Tuning a nanobody against colipase-like protein 2, one change at a time

Target, colipase-like protein 2 from Jaculus jaculus (the sequence may be one domain of it): NIGDRCSHHTECLSACCLLDLDRRGAFCSSKAGRGMSCLPQTRAAINFICPCRMGLTCTSKDMICPRRCHLI
Starting nanobody, 120 residues: QVQLQESGGGLVQAGGSLRLSCAASGRSSGRRVMAWFRQTPGKEREFVAAIDWSDGPPLYADSVKGRLTISRGNAKNTVSLQMNVLKPDDTAVYYCAATYTSKLGYDMYWGQGTQVTVSS

Computed backbone of the complex, before any changes:
């Protein structure tokens, strides 16, 4: 259901419901891959970035760097 | 590195108004979206409003349409949230967020939040 309109991340097989201003809504999107910016914990129904896919962890090099997906 | 600083929160009576501001610093290239979220204890952060930094109409959550208005501020690198006809249910910590393009997607940054309390 990638590309399907959503209002909550639980509606998506990926568990990621992303806001898209160009399309004027939120849509189910793929989980973040290695090296991509990531959501460490889903705390909102609609988000700007996705959690990491299985096998990756969402961490940062230090507290001021943005979080990215790394191999576990 | 990007820093976001919220201001304008406080205590207000129901029916009143507040104007929140968010200033971004540290990085000027690649900036895309600025947004407001809000959160009450024990609940998920709720999307409130978003606006593209350069141009385009804002997007609002259905729960706030008609009462809250996001706009680009008079000073560069700022956005604001005008909050009218406030209700006790609007009580929350309001967070500013910004996204910037990166090599493999977007980098996202949050402010530390500003408390808005609406008394009955």

Residues are numbered sequentially along each chain, so the nanobody numbers follow no antibody scheme. The target's site mixes greasy and charged patches. L19, L21 and F48 offer hydrophobic surface, R24, R43, R67 and R68 carry positive charge, and D22 is acidic. The starting nanobody meets this site with all three of its CDR loops and part of its framework. From CDR1, V33 and A35 rest against the target's F48, and V33 also reaches L21. From CDR2, A50 touches L21, L59 lies against L19 and R24, and the backbones of P57 and P58 hydrogen-bond to R24. From CDR3, L104 covers G35 and M36, the Y106 backbone bonds to S37, D107 pairs with R68, and M108 sits on F48 and I49. In the framework, E44 hydrogen-bonds to H8 and H9, while R45 pairs backbone to backbone with R43.

The structures here are computed models, and whether each change helped or hurt binding is likewise a computational prediction that no experiment has confirmed. Each candidate was compared with the baseline, meaning the best design so far, and replaced it only if predicted to bind better.

The first candidate carried V33→L in CDR1. This variant showed essentially unchanged predicted binding, so the baseline stayed as it was. The longer leucine still touched the target's L21 and F48, as valine had. One hydrophobic side chain had replaced another, which probably explains the small effect. Nearby, the binder's Q1 lost its contact with I64 and A50 its contact with L21, while S102 gained a hydrogen bond to S37.

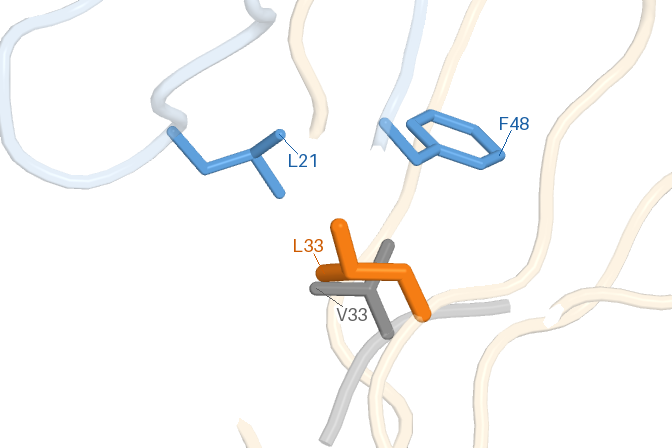
Close-up of V33→L, with the old side chain in gray, the new one in orange, and the target's L21 and F48 in blue. The close-ups each come from a single predicted structure, whose polar contacts are dashed; the text counts only contacts that most of the models share.

Next came L59→A in CDR2. Incorporating this change was predicted to reduce affinity by a large margin, and the baseline was kept. In the baseline, L59 lay against the target's L19 and the side of R24. With alanine there, the model no longer placed the binder with any confidence. Alanine is much smaller, so the likely loss is hydrophobic surface that this spot needs.

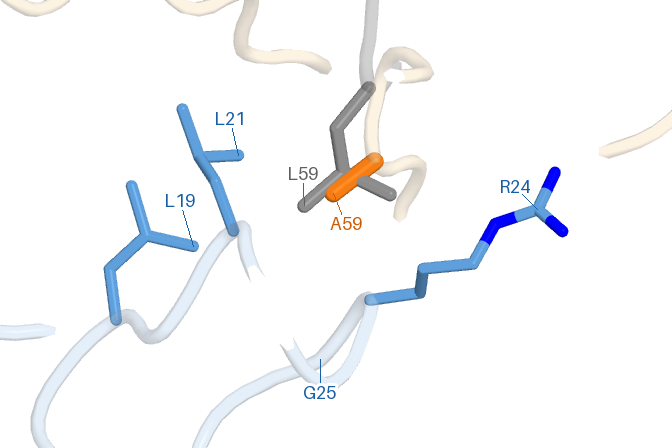
Close-up of L59→A beside the target's L19, L21, R24 and G25.

The following candidate joined two CDR2 changes, A50→D/L59→M. Once they were made, the modelled interaction with the target was badly undermined, and the baseline held. A50 had touched the target's L21, and L59 had covered L19 and R24; afterward neither residue had a dependable position. An acidic side chain is a poor partner for a leucine, which may have contributed, but the pair does not show which change did the harm.

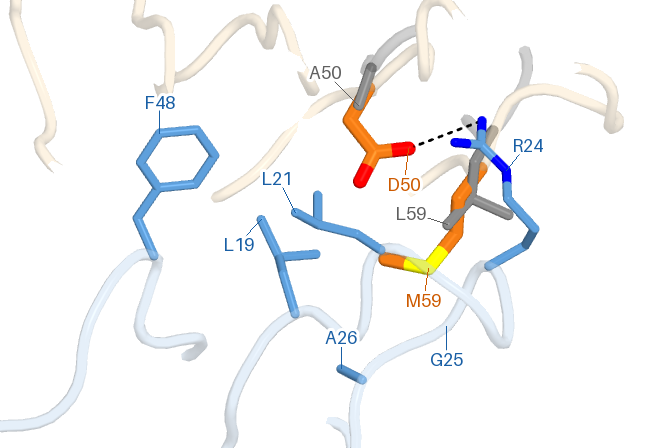
Close-up of A50→D/L59→M, with the target's L19, L21, R24, G25, A26 and F48.

Another CDR2 pair followed, I51→M/L59→N. This variant showed far poorer predicted binding and was set aside. In the baseline, I51 made only marginal contact with the target's L21, whereas L59 was well engaged with L19 and R24. The variant's binding arrangement could not be modelled reliably. Asparagine is polar and suits a hydrophobic contact badly, so L59→N is the likelier culprit, though the two were not tested apart.

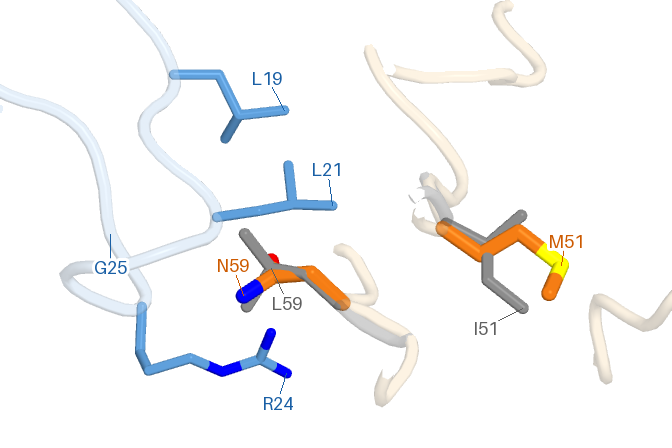
Close-up of I51→M/L59→N, the variant laid onto the earlier design's pose, with the target's L19, L21, R24 and G25.

The next candidate combined A35→S in CDR1 with L59→I in CDR2. Incorporating both was predicted to reduce affinity greatly, so the baseline was unchanged. A35 had rested on the target's F48 and L59 on L19 and R24, and the model lost its grip on both contacts. Serine adds polarity next to an aromatic ring, which may have hurt. Isoleucine is about as greasy as leucine, so its share of the blame is unclear.

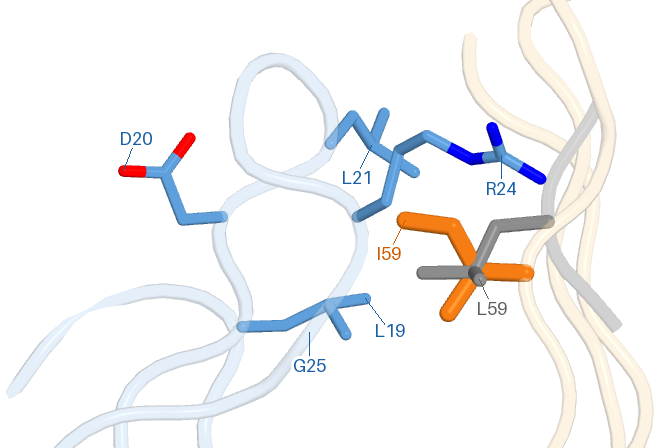
Close-up of L59→I, from the A35→S/L59→I candidate, with the target's L19, D20, L21, R24 and G25.

Position 59 was then changed alone, L59→Y. With tyrosine in place, the predicted interaction was preserved at about the baseline's level, and the baseline was not replaced. Tyrosine kept the contacts with the target's L19 and R24 and added L21 and G25, while the binder's E44 lost its contact with A44. A large aromatic ring can evidently fill this spot in the model, but the extra reach brought no clear predicted gain.

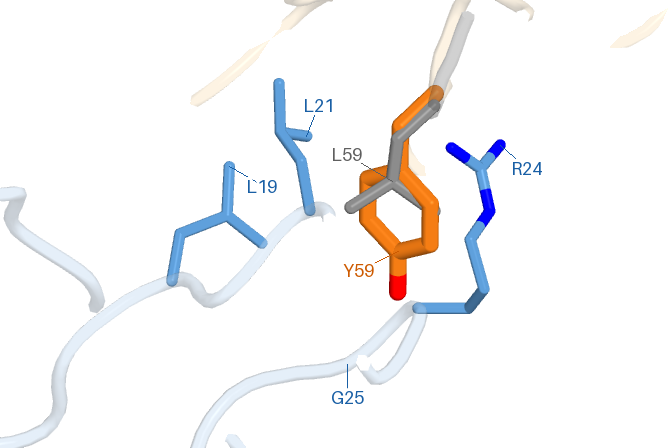
Close-up of L59→Y, with the target's L19, L21, R24 and G25.

The same position next received phenylalanine, L59→F. This variant also showed roughly unchanged predicted binding, and the baseline remained. Phenylalanine touched the same four target residues as tyrosine had: L19, L21, R24 and G25. The binder's A50 gave up its contact with L21, and E44 again lost A44. Since the two aromatics differ by one hydroxyl and fared alike, that hydroxyl probably matters little here.

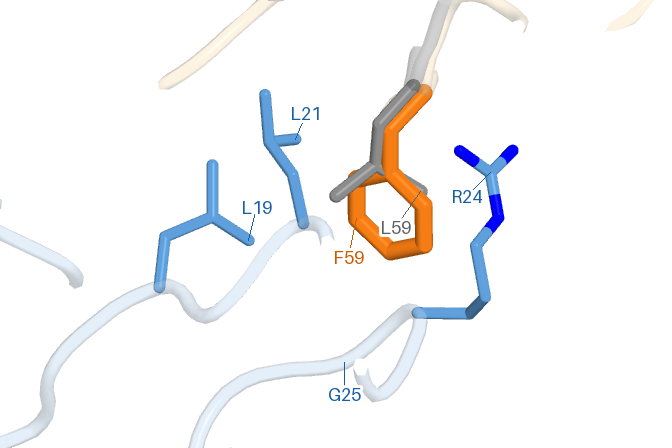
Close-up of L59→F, with the target's L19, L21, R24 and G25.

Attention moved to CDR3 with L104→G. Incorporating this change was predicted to boost affinity, and the variant became the new baseline. That is surprising from the contacts alone. L104 had covered the target's G35 and M36, while glycine made only marginal contact with S37 and R68, and the binder's D107 lost its salt bridge to R68. In return, the K103 backbone gained a hydrogen bond to R68. Glycine's flexibility may have let the loop settle differently, but the contacts do not prove it.

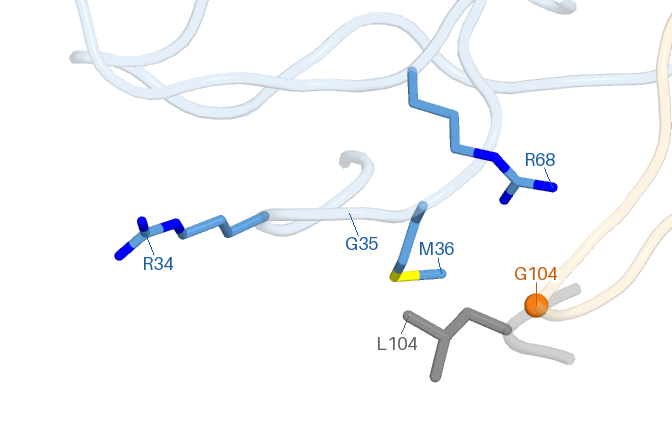
Close-up of L104→G, with the target's R34, G35, M36 and R68.

On that new baseline, the next candidate carried P57→N in CDR2. Once it was made, the predicted interaction with the target was weakened, and the baseline stayed. The proline's backbone had hydrogen-bonded to the target's R24, and asparagine still bonded to R24. Keeping that partner was therefore not enough. The binder's D52 also came near the target's D22, and two negative charges repel, which may account for part of the loss.

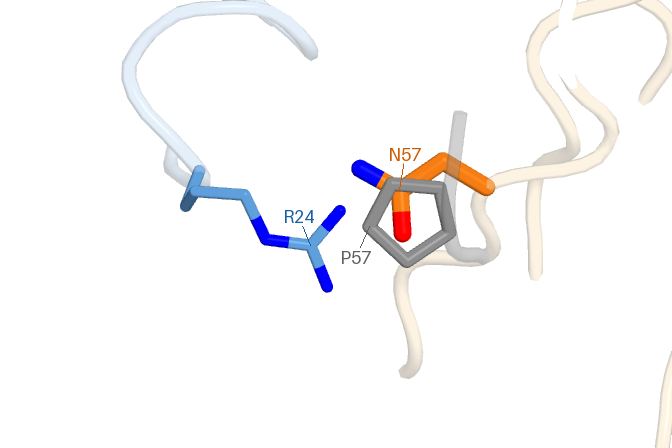
Close-up of P57→N, with the target's R24.

Y106→L in CDR3 was tried next. This variant showed about the same predicted binding, so nothing was carried forward. Both residues hydrogen-bonded to the target's S37 through the backbone and touched I49 with the side chain. With the contacts at this position intact, an unchanged result is no surprise, and it suggests that tyrosine's ring and hydroxyl were adding little.

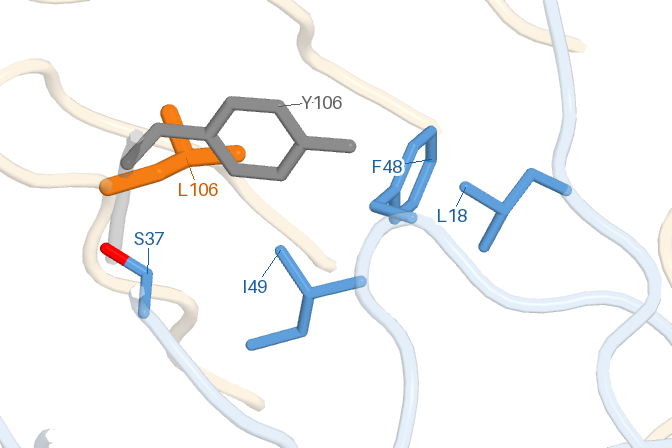
Close-up of Y106→L, with the target's L18, S37, F48 and I49.

Another CDR3 pair followed, T99→V/S102→R. Incorporating both was predicted to reduce affinity severely, and the baseline was kept. Valine held threonine's place against the target's F48. S102 had only grazed S37 and R68, and the arginine that replaced it found no lasting partner. Adding positive charge near the target's R68 was probably unfavorable, although the pair leaves the blame unassigned. A new salt bridge between the binder's R31 and the target's D22 did not rescue the prediction.

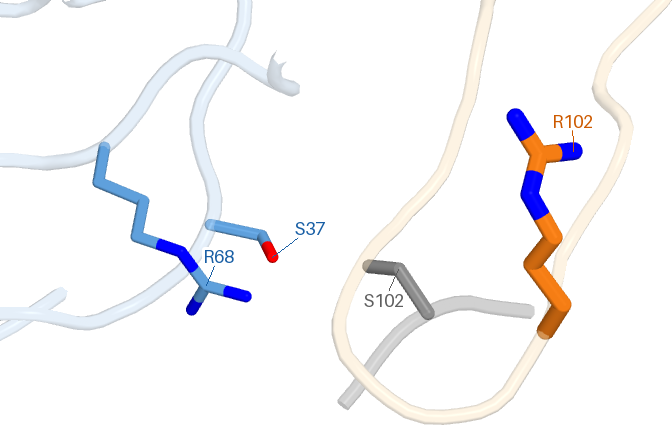
Close-up of S102→R, from the T99→V/S102→R candidate, with the target's S37 and R68.

The next candidate changed two loops at once, D52→K/M108→D. Once both were made, the predicted interaction was strengthened, and the variant became the baseline. D52 had barely met the target's L21; lysine lay against L21 and formed a salt bridge with D22. M108 had touched F48; aspartate kept that contact, added I49 and paired with R67. Each change set opposite charges together, a plausible reason for the gain, but how much each contributed is unknown.

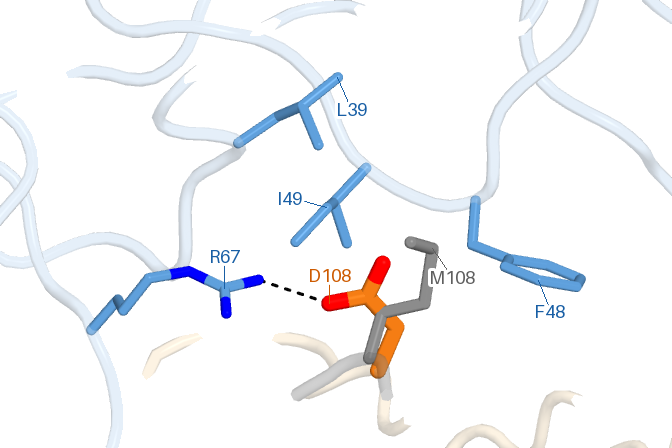
Close-up of M108→D, from the D52→K/M108→D candidate, with the target's L39, F48, I49 and R67.

Position 106 came up again with Y106→P. This variant showed better predicted binding and became the baseline in turn. Proline kept the backbone hydrogen bond to the target's S37. The backbones of the binder's K103 and G105 gained hydrogen bonds to R68 and S37, while S102 lost one to S37. Proline is rigid, so it may have steadied the loop in a favorable shape.

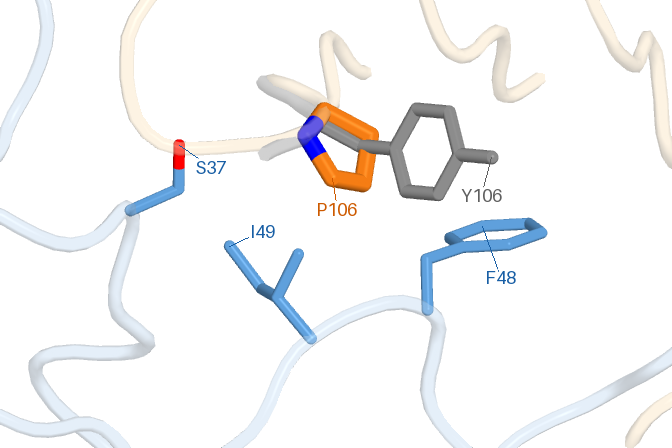
Close-up of Y106→P, with the target's S37, F48 and I49.

The next candidate paired P57→N with D108→M. Incorporating both was predicted to reduce affinity drastically, and the baseline stood. Asparagine again hydrogen-bonded to the target's R24 but lost proline's packing there. Methionine still touched F48 but gave up I49 and the salt bridge to R67. Losing that charge pair is a likely cost, on top of a P57→N change already predicted to hurt by itself.

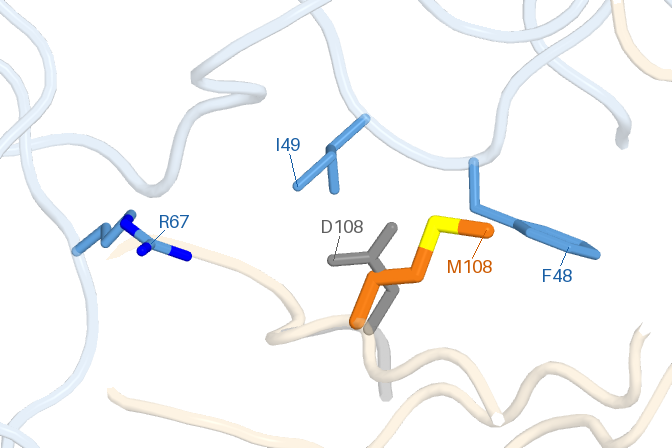
Close-up of D108→M, from the P57→N/D108→M candidate, with the target's F48, I49 and R67.

Then came A35→F in CDR1 with D107→E in CDR3. With both in place, the predicted interaction was severely undermined, and the baseline remained. A35 had rested on the target's F48 and D107 had paired with R68, but the variant gave no trustworthy arrangement for either. Phenylalanine is far bulkier than alanine and may not have fitted. Glutamate keeps the negative charge, so its role is harder to judge.

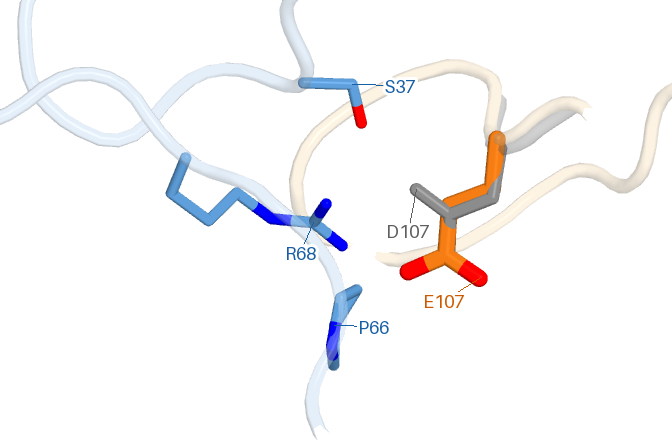
Close-up of D107→E, from the A35→F/D107→E candidate, the variant laid onto the earlier design's pose, with the target's S37, P66 and R68.

G105→L in CDR3 followed. This variant showed nearly unchanged predicted binding, and the baseline was retained. The glycine's backbone hydrogen bond to the target's S37 disappeared, as did bonds from the binder's S102, K103 and G104. Leucine instead lay against R68, and P106 now touched S37. The new packing may have offset the lost bonds, though the contacts alone do not settle it.

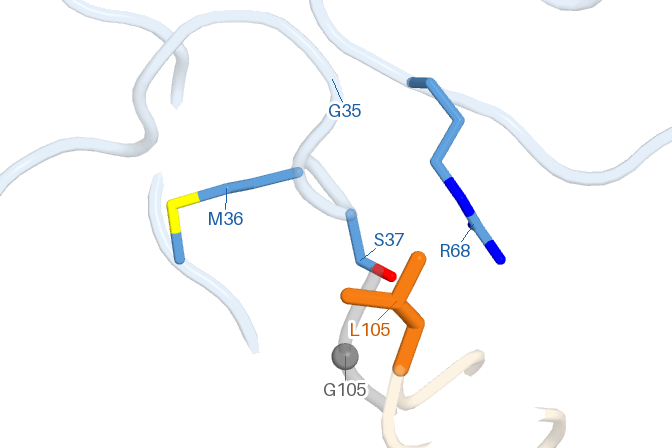
Close-up of G105→L, with the target's G35, M36, S37 and R68.

Two neighboring acids were changed next, D107→E/D108→S. Incorporating both was predicted to reduce affinity heavily, so the baseline stayed. Glutamate kept the salt bridge to the target's R68 and added contact with P66. Serine, being uncharged, lost the salt bridge to R67 along with the contact to I49, keeping only F48. The missing charge at 108 is the likelier cause, but the pair does not isolate it.

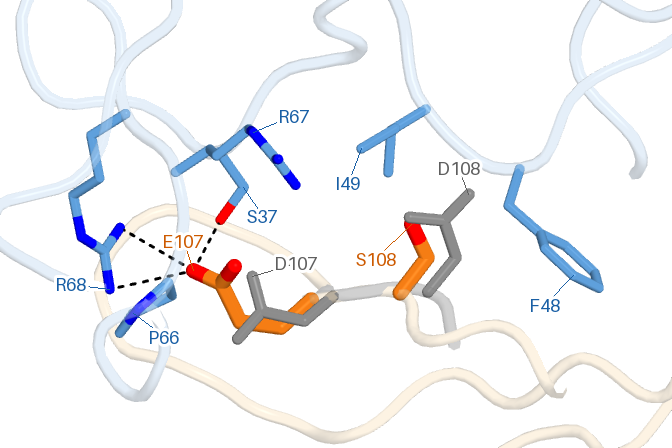
Close-up of D107→E/D108→S, with the target's S37, F48, I49, P66, R67 and R68.

The last candidate carried G104→M. Once it was made, the predicted interaction was severely undermined, and the baseline was left in place. The binder shifted on the target, and methionine found no stable partner. Glycine's backbone bonds to S37 were lost, as were those from S102 and K103 to R68 and from G105 to S37. A bulky side chain probably does not suit this loop position.

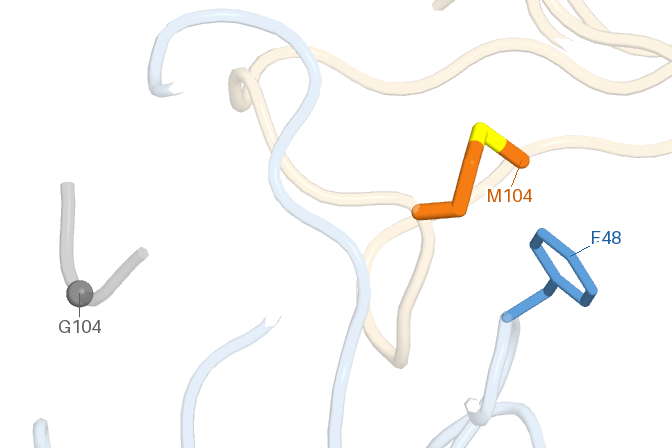
Close-up of G104→M, the old binder laid onto the new pose, with the target's F48.

The best design overall was therefore the Y106→P variant, which differs from the starting nanobody by D52→K, L104→G, Y106→P and M108→D. It was predicted to bind far better than the start, with a confidently modelled interface.

Final nanobody: QVQLQESGGGLVQAGGSLRLSCAASGRSSGRRVMAWFRQTPGKEREFVAAIKWSDGPPLYADSVKGRLTISRGNAKNTVSLQMNVLKPDDTAVYYCAATYTSKGGPDDYWGQGTQVTVSS

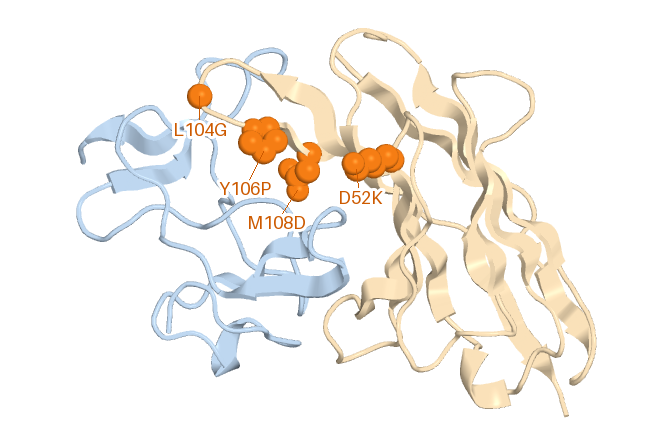
The whole final complex, with the target in pale blue, the binder in pale orange, and the side chains that differ from the start as orange spheres.

What do the predictions favor in a binder for this target? At position 59, they favor a large hydrophobic or aromatic side chain against L19, L21 and R24: leucine, tyrosine and phenylalanine scored alike, while alanine was far worse. Methionine, isoleucine and asparagine appeared there only in failed pairs, so they remain unresolved. At 57, proline beside R24 is favored over asparagine. Small, nonpolar alanines at 35 and 50 look worth keeping next to F48 and L21, though every change there came with another.

Charge should be matched to the surface. Lysine at 52 faces the acidic D22, and aspartate at 108 faces R67; they arrived together, but both later candidates that removed the acid at 108 fared far worse, each alongside a second change. Aspartate at 107 pairs with R68 and is a sensible residue to keep, while arginine at 102, near that same R68, is best avoided. Finally, the CDR3 loop near S37 is predicted to do best with glycine at 104 and proline at 106, where backbone hydrogen bonds carry much of the contact. Bulk at 104 is the thing to avoid, while 105 appears more tolerant.